# Substitutions in a Nanobody Against a Mur Ligase Domain

The target was a Mur ligase C-terminal domain-containing protein from a Flavobacteriales bacterium.

Target sequence: MDNETLHRLTAARNAADLVRARSRALGELVSAPHRLEFTGTLRGVEYINDSKATYLDASLAAIAAIEKPVVWITGALPEDARHEGVRSFLHEHLSALVLFGAEGAERVEELRPWMEQVYHATELRTAVFLAHELARSGDVVLFSPACPSGEGFANYEERGHAFKRMVRDL

Starting nanobody, numbered sequentially along the chain: QVQLVQSGGGLVQAGGSLRLSCAASVRVSSLYLIGWYRQAPGKQRELVADINRRGEEYYADSGKGRFTISRDNAKNTVYLQMNRLKPEDTAVYYCHALRLGRDATEAWGQGTQVTVSS

Predicted structure:
Amino acid sequence: MDNETLHRLTAARNAADLVRARSRALGELVSAPHRLEFTGTLRGVEYINDSKATYLDASLAAIAAIEKPVVWITGALPEDARHEGVRSFLHEHLSALVLFGAEGAERVEELRPWMEQVYHATELRTAVFLAHELARSGDVVLFSPACPSGEGFANYEERGHAFKRMVRDL
Amino acid sequence: QVQLVQSGGGLVQAGGSLRLSCAASVRVSSLYLIGWYRQAPGKQRELVADINRRGEEYYADSGKGRFTISRDNAKNTVYLQMNRLKPEDTAVYYCHALRLGRDATEAWGQGTQVTVSS
């Protein structure tokens, strides 16, 4: 996502309206597989599968739609996620961020100066178990990877199914 | 941080057995997850088995019924007993652990080769 696109999205009032409309539509359709899909509740923590989010602005929209503190599991942060507008948004909405994948330890360290609860795990399973331990009653654990499926999954559907299975194993 | 030292592995004929060991530098009962992944040439690393803090065992389908994971808290060691080995079990096996605390710590062992000849 380039800076102009990100700036427009983060500044646009219409983005918030679209997120609210999408959330209502998903509720009316019961659920869309892998798009803000409710997976389960464990000890007061809701688990949501958003594996269909293959780019950053999809994940930001998903986070904005959740009116509870979010533990966000993401597969990568694009370079433009360091923009102050994005950082302020994440700081306000996230209780923790877990970055999964083979690459990411350095990205996590870049975030620590302004976000204390930032973690890295090489495998998605580890990230899910970590998010489970970080979450408190009333939180939402959101799997919204913000990247194409490519960390051992053929497509976003298989990735979403894997997430749901990992939640059941908690 | 957490250090994992692996032993075991090697060459075995199809149908044979091997036991992998993983010694941890901390109490294994304090680890949130401990277990094994494996990576065959040209394939992505995959989970084989692990044990969570509550002692619950998980087995991937590829080894279910043939592999048994166990831990010895007195020795701070986790074992993977692999029976009825097949050529497709040939891979490098990595011990993996997750320790939780103020800073979550993920650790990997050095890897051990398992080769199953047909």
């Amino acid at each position: 996502m380039d800076n102009e696109t990100l700036h427009r999205l983060t500044a646009a009032r219409n983005a918030a309206d679209l997120v609210r409309a999408r959330s209502r539509a998903l509720g009316e359709l019961v659920s869309a597989p892998h798009r803000l899909e409710f997976t389960g509740t464990l000890r007061g923590v809701e688990y949501i599968n958003d594996s269909k989010a293959t780019y950053l602005d999809a994940s930001l929209a998903a986070i904005a739609a959740i009116e509870k503190p979010v533990v966000w599991i993401t597969g990568a942060l694009p370079e433009d996620a360091r923009h102050e507008g994005v950082r302020s948004f994440l700081h306000e909405h996230l209780s923790a961020l877990v970055l999964f994948g083979a690459e990411g330890a350095e990205r996590v360290e870049e975030l620590r100066p302004w976000m204390e609860q930032v973690y890295h795990a090489t495998e998605l399973r580890t990230a899910v178990f970590l998010a489970h331990e970080l979450a408190r009653s009333g939180d939402v654990v959101l799997f919204s990877p913000a990247c194409p499926s490519g960390e051992g999954f053929a497509n976003y559907e298989e990735r979403g199914h894997a997430f749901k299975r990992m939640v059941r194993d908690l | 941080q957490v250090q994992l030292v692996q032993s075991g592995g090697g060459l075995v004929q199809a149908g044979g057995s091997l036991r992998l060991s993983c010694a941890a530098s901390v109490r294994v009962s304090s680890l949130y997850l401990i277990g094994w992944y494996r990576q065959a040439p040209g394939k992505q690393r995959e989970l084989v088995a692990d044990i969570n803090r509550r002692g619950e065992e998980y087995y991937a389908d590829s080894g279910k019924g043939r592999f048994t994971i166990s831990r010895d808290n007195a020795k701070n060691t986790v074992y993977l007993q692999m029976n009825r080995l097949k050529p497709e079990d040939t891979a490098v096996y990595y011990c993996h652990a997750l320790r939780l605390g103020r800073d979550a710590t993920e650790a990997w062992g050095q890897g051990t080769q398992v080769t199953v000849s047909s």

Every structure and every effect on binding described here was predicted by computer; none was measured.

## Step 1: p.Tyr32Val and p.Glu106Ile

The first parent was the starting nanobody. This step replaced the aromatic Tyr32 in CDR1 with the smaller Val, and the acidic Glu106 in CDR3 with the greasy Ile. If the pair had to be summed up in a word, predicted binding was worse, and the parent stayed. Neither the parent nor the variant had a reliably modelled position on the target, so there were no contacts to compare. The substitutions removed an aromatic ring and a negative charge, but the models could not show which loss mattered, if either did.

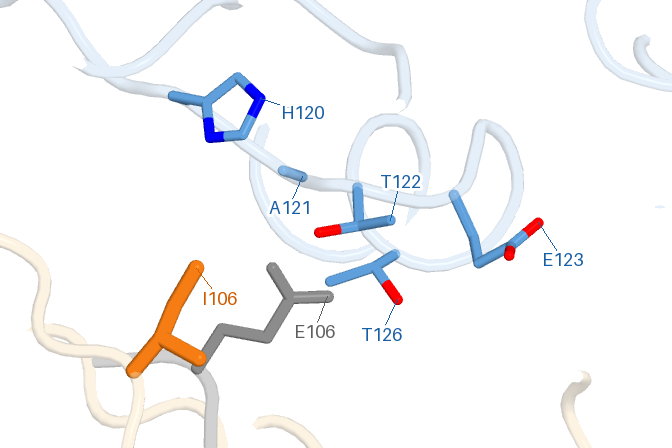
Close-up of p.Glu106Ile, with the old side chain in gray, the new one in orange and target residues His120, Ala121, Thr122, Glu123 and Thr126 in blue. In every panel, a dashed line is a polar contact in that particular model; the discussion ignores those that don't recur across predictions.

## Step 2: p.Tyr58Val and p.Glu106Tyr

Position 106 was changed again, this time to the aromatic Tyr, while Tyr58 in CDR2 became the smaller, aliphatic Val. For the binder in complex with the target, the double variant was predicted to be an affinity-reducing change, and the starting design remained the parent. The placement of both binders was still too uncertain to assign contacts. Glu106 had now been exchanged for an aliphatic and for an aromatic residue, each time with a partner and each time with a worse prediction. That pattern hinted that the acid was useful, without proving it.

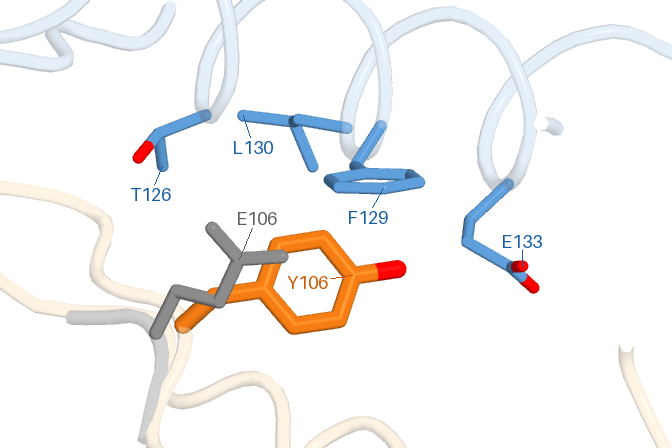
Close-up of p.Glu106Tyr, with the old binder laid onto the new pose and target residues Thr126, Phe129, Leu130 and Glu133 drawn.

## Step 3: p.Leu33Ile and p.Leu98Phe

Both substitutions kept a hydrophobic side chain. In CDR1, Leu33 became its isomer Ile; in CDR3, Leu98 became the bulkier, aromatic Phe. With the two together, predicted target binding diminished, and the parent was kept. No trustworthy interface was modelled before or after, so the contacts offered no explanation. The step did show that preserving hydrophobic character was not enough to preserve the prediction; shape may have counted too.

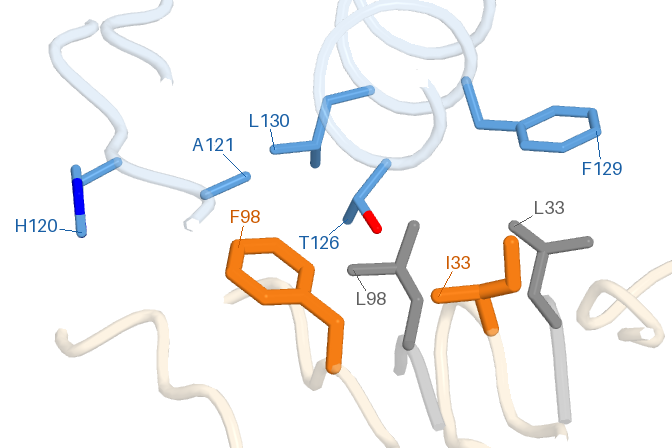
Close-up of p.Leu98Phe and p.Leu33Ile, with target residues His120, Ala121, Thr126, Phe129 and Leu130 drawn.

## Step 4: p.Asp50Trp and p.Leu98Ser

Here the acidic Asp50 in CDR2 became the large aromatic Trp, and Leu98 in CDR3 became the small, polar Ser. Here is the call for the pair: predicted binding was down, and the starting design was still the parent. Once more, neither model placed the binder with confidence. One substitution exchanged charge for bulk and the other exchanged a greasy side chain for a polar one, so the result could not be assigned to either.

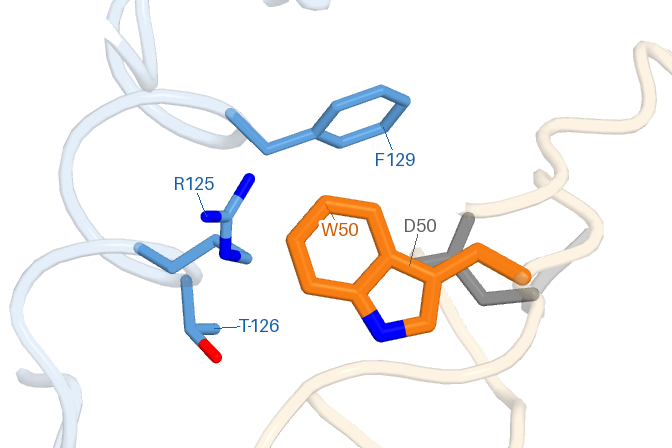
Close-up of p.Asp50Trp, with the old binder laid onto the new pose and target residues Arg125, Thr126 and Phe129 drawn.

## Step 5: p.Glu56Arg and p.Tyr58Thr

This step changed two CDR2 residues, reversing the charge at position 56 and replacing an aromatic ring at position 58 with a small hydroxyl-bearing side chain. In a word, the pair was better, and by a large predicted margin, so it became the new parent. The parent's Glu56 and Tyr58 had no dependable contacts. In the new model, the side chain of Arg56 hydrogen-bonded to the backbone of target Arg168 and lay against target Asp169. Thr58 hydrogen-bonded to target Arg125 and also rested near Asp169. A likely reason is that a positive side chain suits acidic Asp169 better than Glu does, although the two substitutions were not separated.

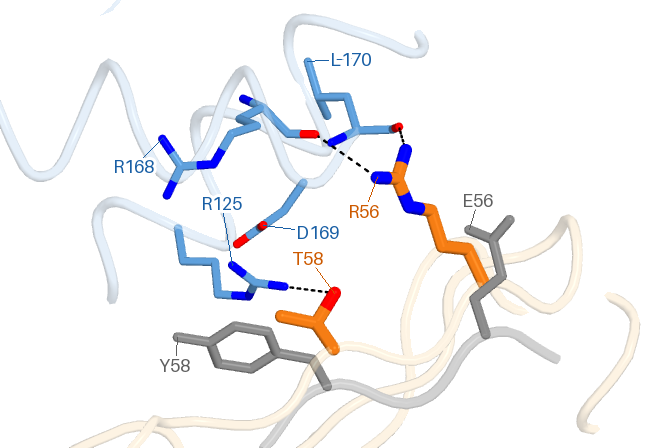
Close-up of p.Tyr58Thr and p.Glu56Arg, with target residues Arg125, Arg168, Asp169 and Leu170 drawn.

## Step 6: p.Tyr32His and p.Thr58Asp

In CDR1, Tyr32 became the smaller, more polar His; in CDR2, the newly introduced Thr58 became the acidic Asp. For the binder in complex with the target, this pair was predicted to be strongly affinity-reducing, and the parent was unchanged. In the parent, Tyr32 rested on target Glu133, while Thr58 hydrogen-bonded to Arg125 and touched Asp169. The variant had no reliable placement. Asp58 might have been attracted to Arg125, but its negative charge would also have sat near Asp169, which may have contributed to the loss.

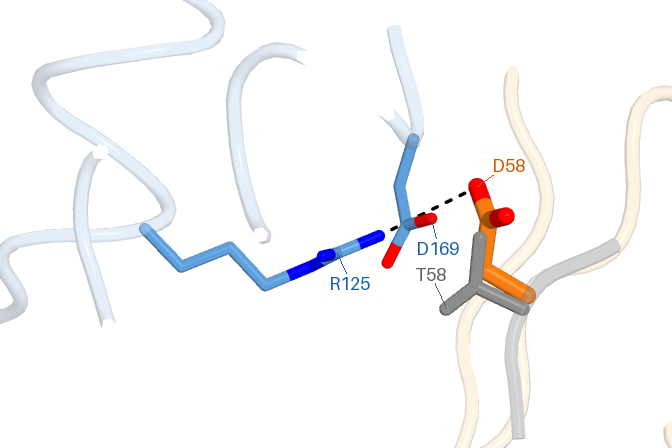
Close-up of p.Thr58Asp, with target residues Arg125 and Asp169 drawn.

## Step 7: p.Arg56Leu and p.Leu98Asn

These substitutions ran in opposite directions: charged Arg56 in CDR2 became greasy, and greasy Leu98 in CDR3 became polar. With both in place, predicted target binding diminished severely, and the parent stayed. Arg56 had bonded to the backbone of target Arg168 beside Asp169, and Leu98 had nestled against target Thr126 and Leu130. None of this survived in a dependable model. Leu cannot hydrogen-bond through its side chain, and Asn is a poorer match for a hydrophobic neighbor such as Leu130; either change could have contributed.

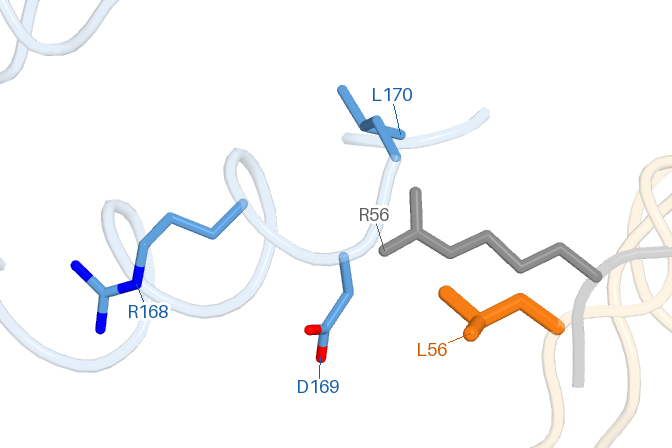
Close-up of p.Arg56Leu, with target residues Arg168, Asp169 and Leu170 drawn.

## Step 8: p.Leu100Ile and p.Gly101Met

Both substitutions fell in CDR3. Leu100 became its isomer Ile, and Gly101, which has no side chain beyond hydrogen, became the long, hydrophobic Met. Here is the call for the pair: predicted binding was up, and the variant became the parent. Leu100 had lain against target Tyr119 and Leu134; Ile100 kept Tyr119 and exchanged Leu134 for Leu130 and Glu133. Gly101 had no lasting contact, and Met101 only grazed Tyr119. The altered hydrophobic packing at position 100 may have helped, but the pair was not tested apart.

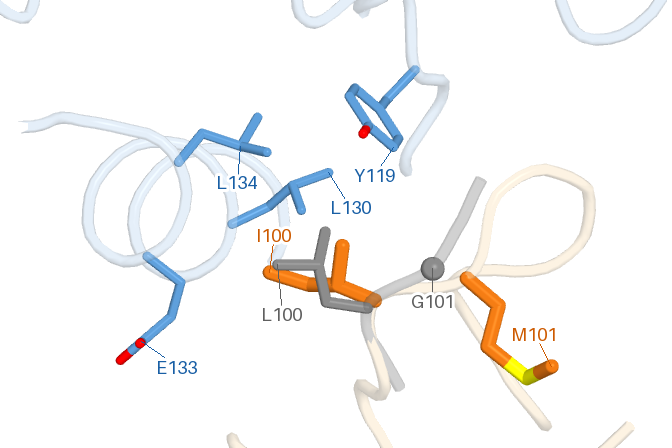
Close-up of p.Leu100Ile and p.Gly101Met, with target residues Tyr119, Leu130, Glu133 and Leu134 drawn.

## Step 9: p.Arg53Lys, p.Arg99Leu and p.Met101Ser

In CDR2, Arg53 became Lys, keeping its positive charge. In CDR3, Arg99 became the uncharged Leu, and Met101 became the small, polar Ser. In a word, the trio was predicted to be better, and it became the parent. The contacts did not explain why. Positions 53 and 99 had no lasting target contact before or after, and Ser101 gave up Met's slight touch on Tyr119. Elsewhere, binder Glu106 even lost its packing against target Thr126.

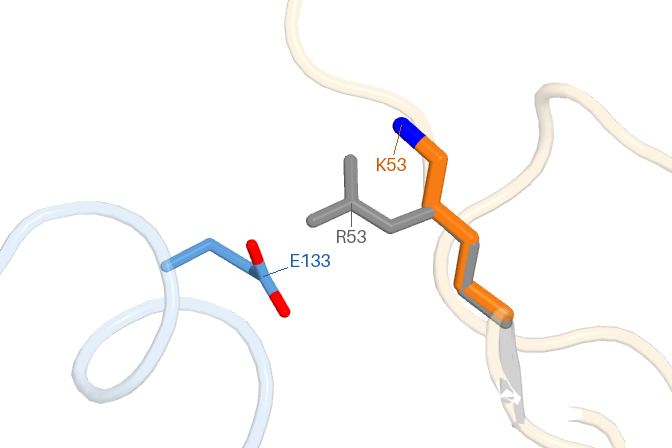
Close-up of p.Arg53Lys, with target residue Glu133 drawn.

## Step 10: p.Leu33Ile, p.Arg56Ser and p.Leu98Phe

The substitutions from step 3 returned, now joined by the exchange of Arg56 for the short, uncharged Ser. For the binder in complex with the target, the trio was predicted to be a strongly affinity-reducing change, so the parent was retained. Ile33 still packed against target Phe129, as Leu33 had. Phe98 kept Thr126 and Leu130 but lost Phe129. Arg56 had bonded to the backbone of Arg168 and Leu170 and rested on Asp169; Ser56 held none of these. Binder His96 and Thr105 also lost their contacts with Thr126 and Leu130, respectively. Ser's shorter reach and lack of charge probably contributed.

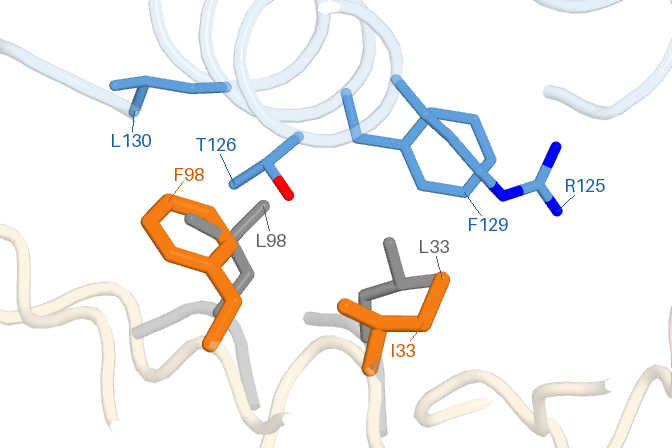
Close-up of p.Leu98Phe and p.Leu33Ile, with target residues Arg125, Thr126, Phe129 and Leu130 drawn.

## Step 11: p.Leu33Val, p.Asp50Ser and p.Thr105Leu

Leu33 in CDR1 was shortened to Val, Asp50 in CDR2 lost its charge to Ser, and Thr105 in CDR3 became the larger, greasy Leu. With all three, predicted target binding diminished greatly, and the parent stayed. In the parent, Leu33 lay on target Phe129, Asp50 formed a salt bridge with target Arg125, and Thr105 rested on target Leu130. The variant had no dependable pose. Ser cannot form a salt bridge, a plausible part of the loss, though not an isolated one.

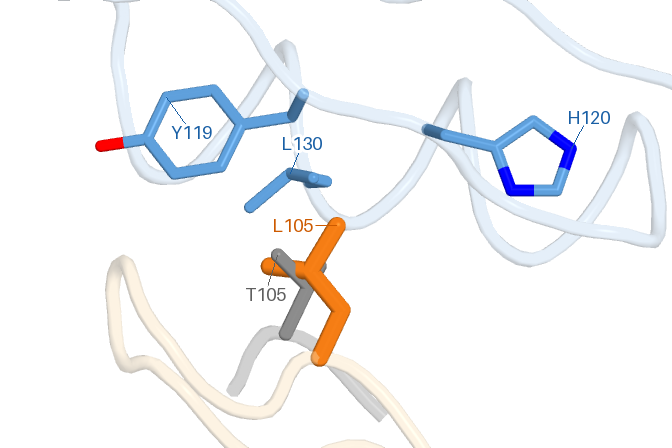
Close-up of p.Thr105Leu, with target residues Tyr119, His120 and Leu130 drawn.

## Step 12: p.Leu33Thr and p.Asp50Ser

Asp50 again became Ser, while Leu33 became the polar Thr and Thr105 was left alone. Here is the call for the pair: predicted binding was far down, and the parent was unchanged. The same contacts were at stake, Leu33 with target Phe129 and Asp50 with target Arg125, and again no reliable placement remained. A large loss therefore did not require a change at position 105. Losing the negative charge opposite Arg125 remained a reasonable suspect, but position 33 had changed both times as well.

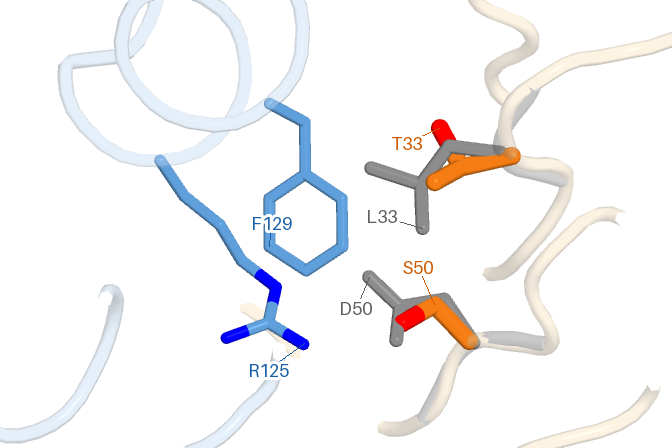
Close-up of p.Leu33Thr and p.Asp50Ser, with the variant laid onto the earlier design's pose and target residues Arg125 and Phe129 drawn.

## Step 13: p.Leu33Asp, p.Asn52Tyr and p.Arg56His

This step placed a negative charge at position 33 in CDR1. In CDR2, it enlarged Asn52 to the aromatic Tyr and replaced Arg56 with the shorter His. In a word, the trio was predicted to be much worse, and the parent was kept. Leu33 had packed against target Phe129, Asn52 had lightly brushed Phe129, Asp169 and Leu170, and Arg56 had held the backbone of Arg168 and Leu170. The variant's pose was not dependable. A charged Asp is a poor substitute for Leu beside an aromatic ring, which may explain part of the drop.

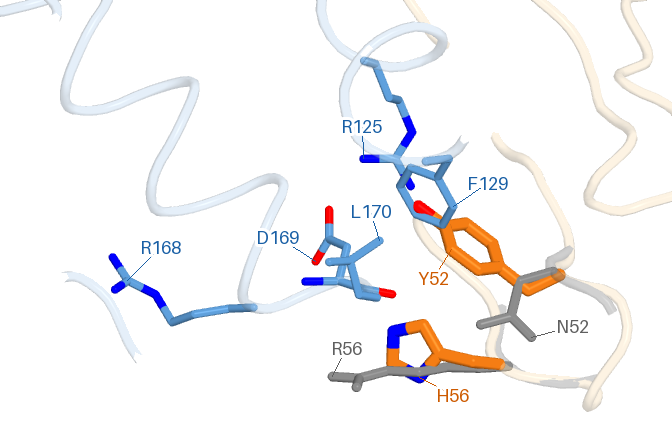
Close-up of p.Arg56His and p.Asn52Tyr, with the variant laid onto the earlier design's pose and target residues Arg125, Phe129, Arg168, Asp169 and Leu170 drawn.

## Step 14: p.His96Ala and p.Leu98Tyr

Two CDR3 residues changed: His96 was cut back to Ala, and Leu98 became the larger, aromatic Tyr with its polar hydroxyl. For the binder in complex with the target, the pair was predicted to be a strongly affinity-reducing change, and the parent stayed. His96 had hydrogen-bonded to target Thr126, and Leu98 had packed among Thr126, Phe129 and Leu130. No confident placement survived. Ala's side chain cannot make the hydrogen bond, a likely contributor, although Tyr98 may have mattered as much.

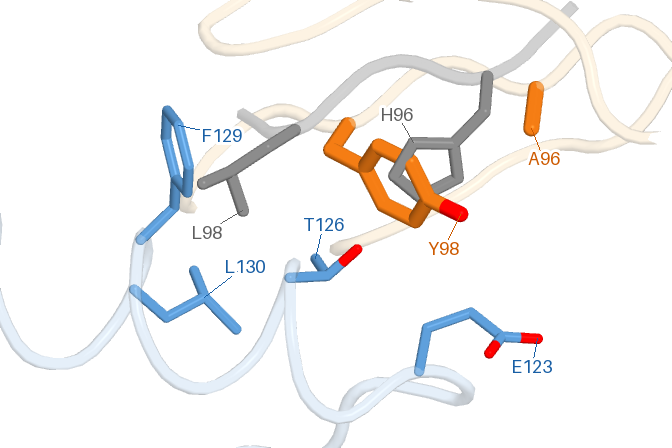
Close-up of p.Leu98Tyr and p.His96Ala, with target residues Glu123, Thr126, Phe129 and Leu130 drawn.

## Step 15: p.Tyr32Ile, p.Ile100Val and p.Thr105Pro

Tyr32 in CDR1 became the aliphatic Ile. In CDR3, Ile100 was trimmed to Val, and Thr105 became the rigid Pro. With the three combined, predicted target binding diminished, and the parent was retained. Ile32 kept Glu133 and added Phe129 and Leu130, whereas Val100 lost Leu130 and kept Glu133. Pro105 made only faint contact with His120 and Leu130. Elsewhere, binder Lys53 gained a salt bridge with Glu133, and Arg102 gained hydrogen bonds to Arg112 and the backbone of Glu116. However, His96 lost its bond to Thr126, and Trp108 its packing on Glu123. With gains and losses so mixed, the contacts did not settle the cause.

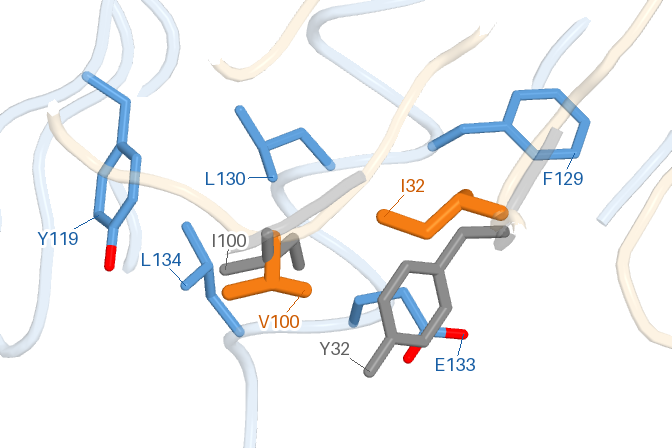
Close-up of p.Ile100Val and p.Tyr32Ile, with target residues Tyr119, Phe129, Leu130, Glu133 and Leu134 drawn.

## The Overall Best Design

The best prediction belonged to the design from step 9, which ranked far above the starting nanobody and had a confidently modelled interface. It carried Lys53, Arg56, Thr58, Leu99, Ile100 and Ser101.

Final sequence: QVQLVQSGGGLVQAGGSLRLSCAASVRVSSLYLIGWYRQAPGKQRELVADINKRGRETYADSGKGRFTISRDNAKNTVYLQMNRLKPEDTAVYYCHALLISRDATEAWGQGTQVTVSS

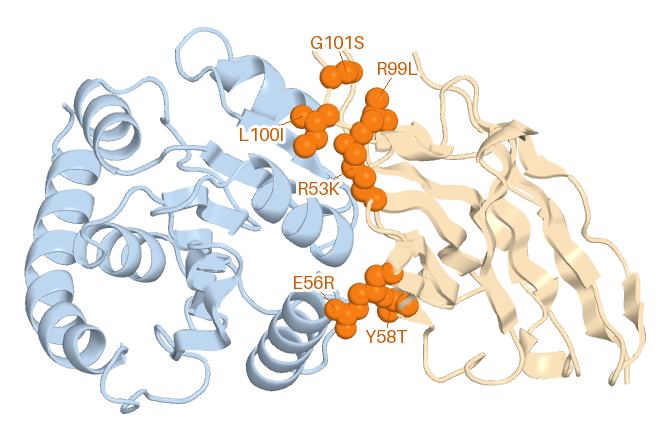
The whole final complex, with the target in pale blue, the binder in pale orange and the side chains that differ from the start shown as orange spheres.

## What This Target Wants from a Binder

The predictions favored a CDR2 that answers the target's charges. Position 56 favored Arg, which reached the backbone of Arg168 and Leu170 beside Asp169; Leu, Ser and His all appeared in much worse variants. Position 58 favored small, polar Thr near Arg125, and a second acid there is best avoided. Asp50 paired with Arg125, and its replacements by Trp and Ser both accompanied losses.

Around target Thr126, Phe129 and Leu130, the predictions favored Leu at positions 33 and 98. Polar, charged and even other hydrophobic replacements fared worse, always in combination with other changes. His96 is worth keeping for its bond to Thr126, and Ile100 for its packing on Leu130 and Glu133. Tyr32 and Thr105 are also safer left alone, though the evidence is weaker.

Glu106 hydrogen-bonded to target Thr122 in the final model, which fits the losses seen with Ile and Tyr. The framework contributed too, with Arg45 forming a salt bridge with Glu123. One weak spot remained: binder Arg54 sat close to the like-charged Arg43 of the target, and no substitution there was tried.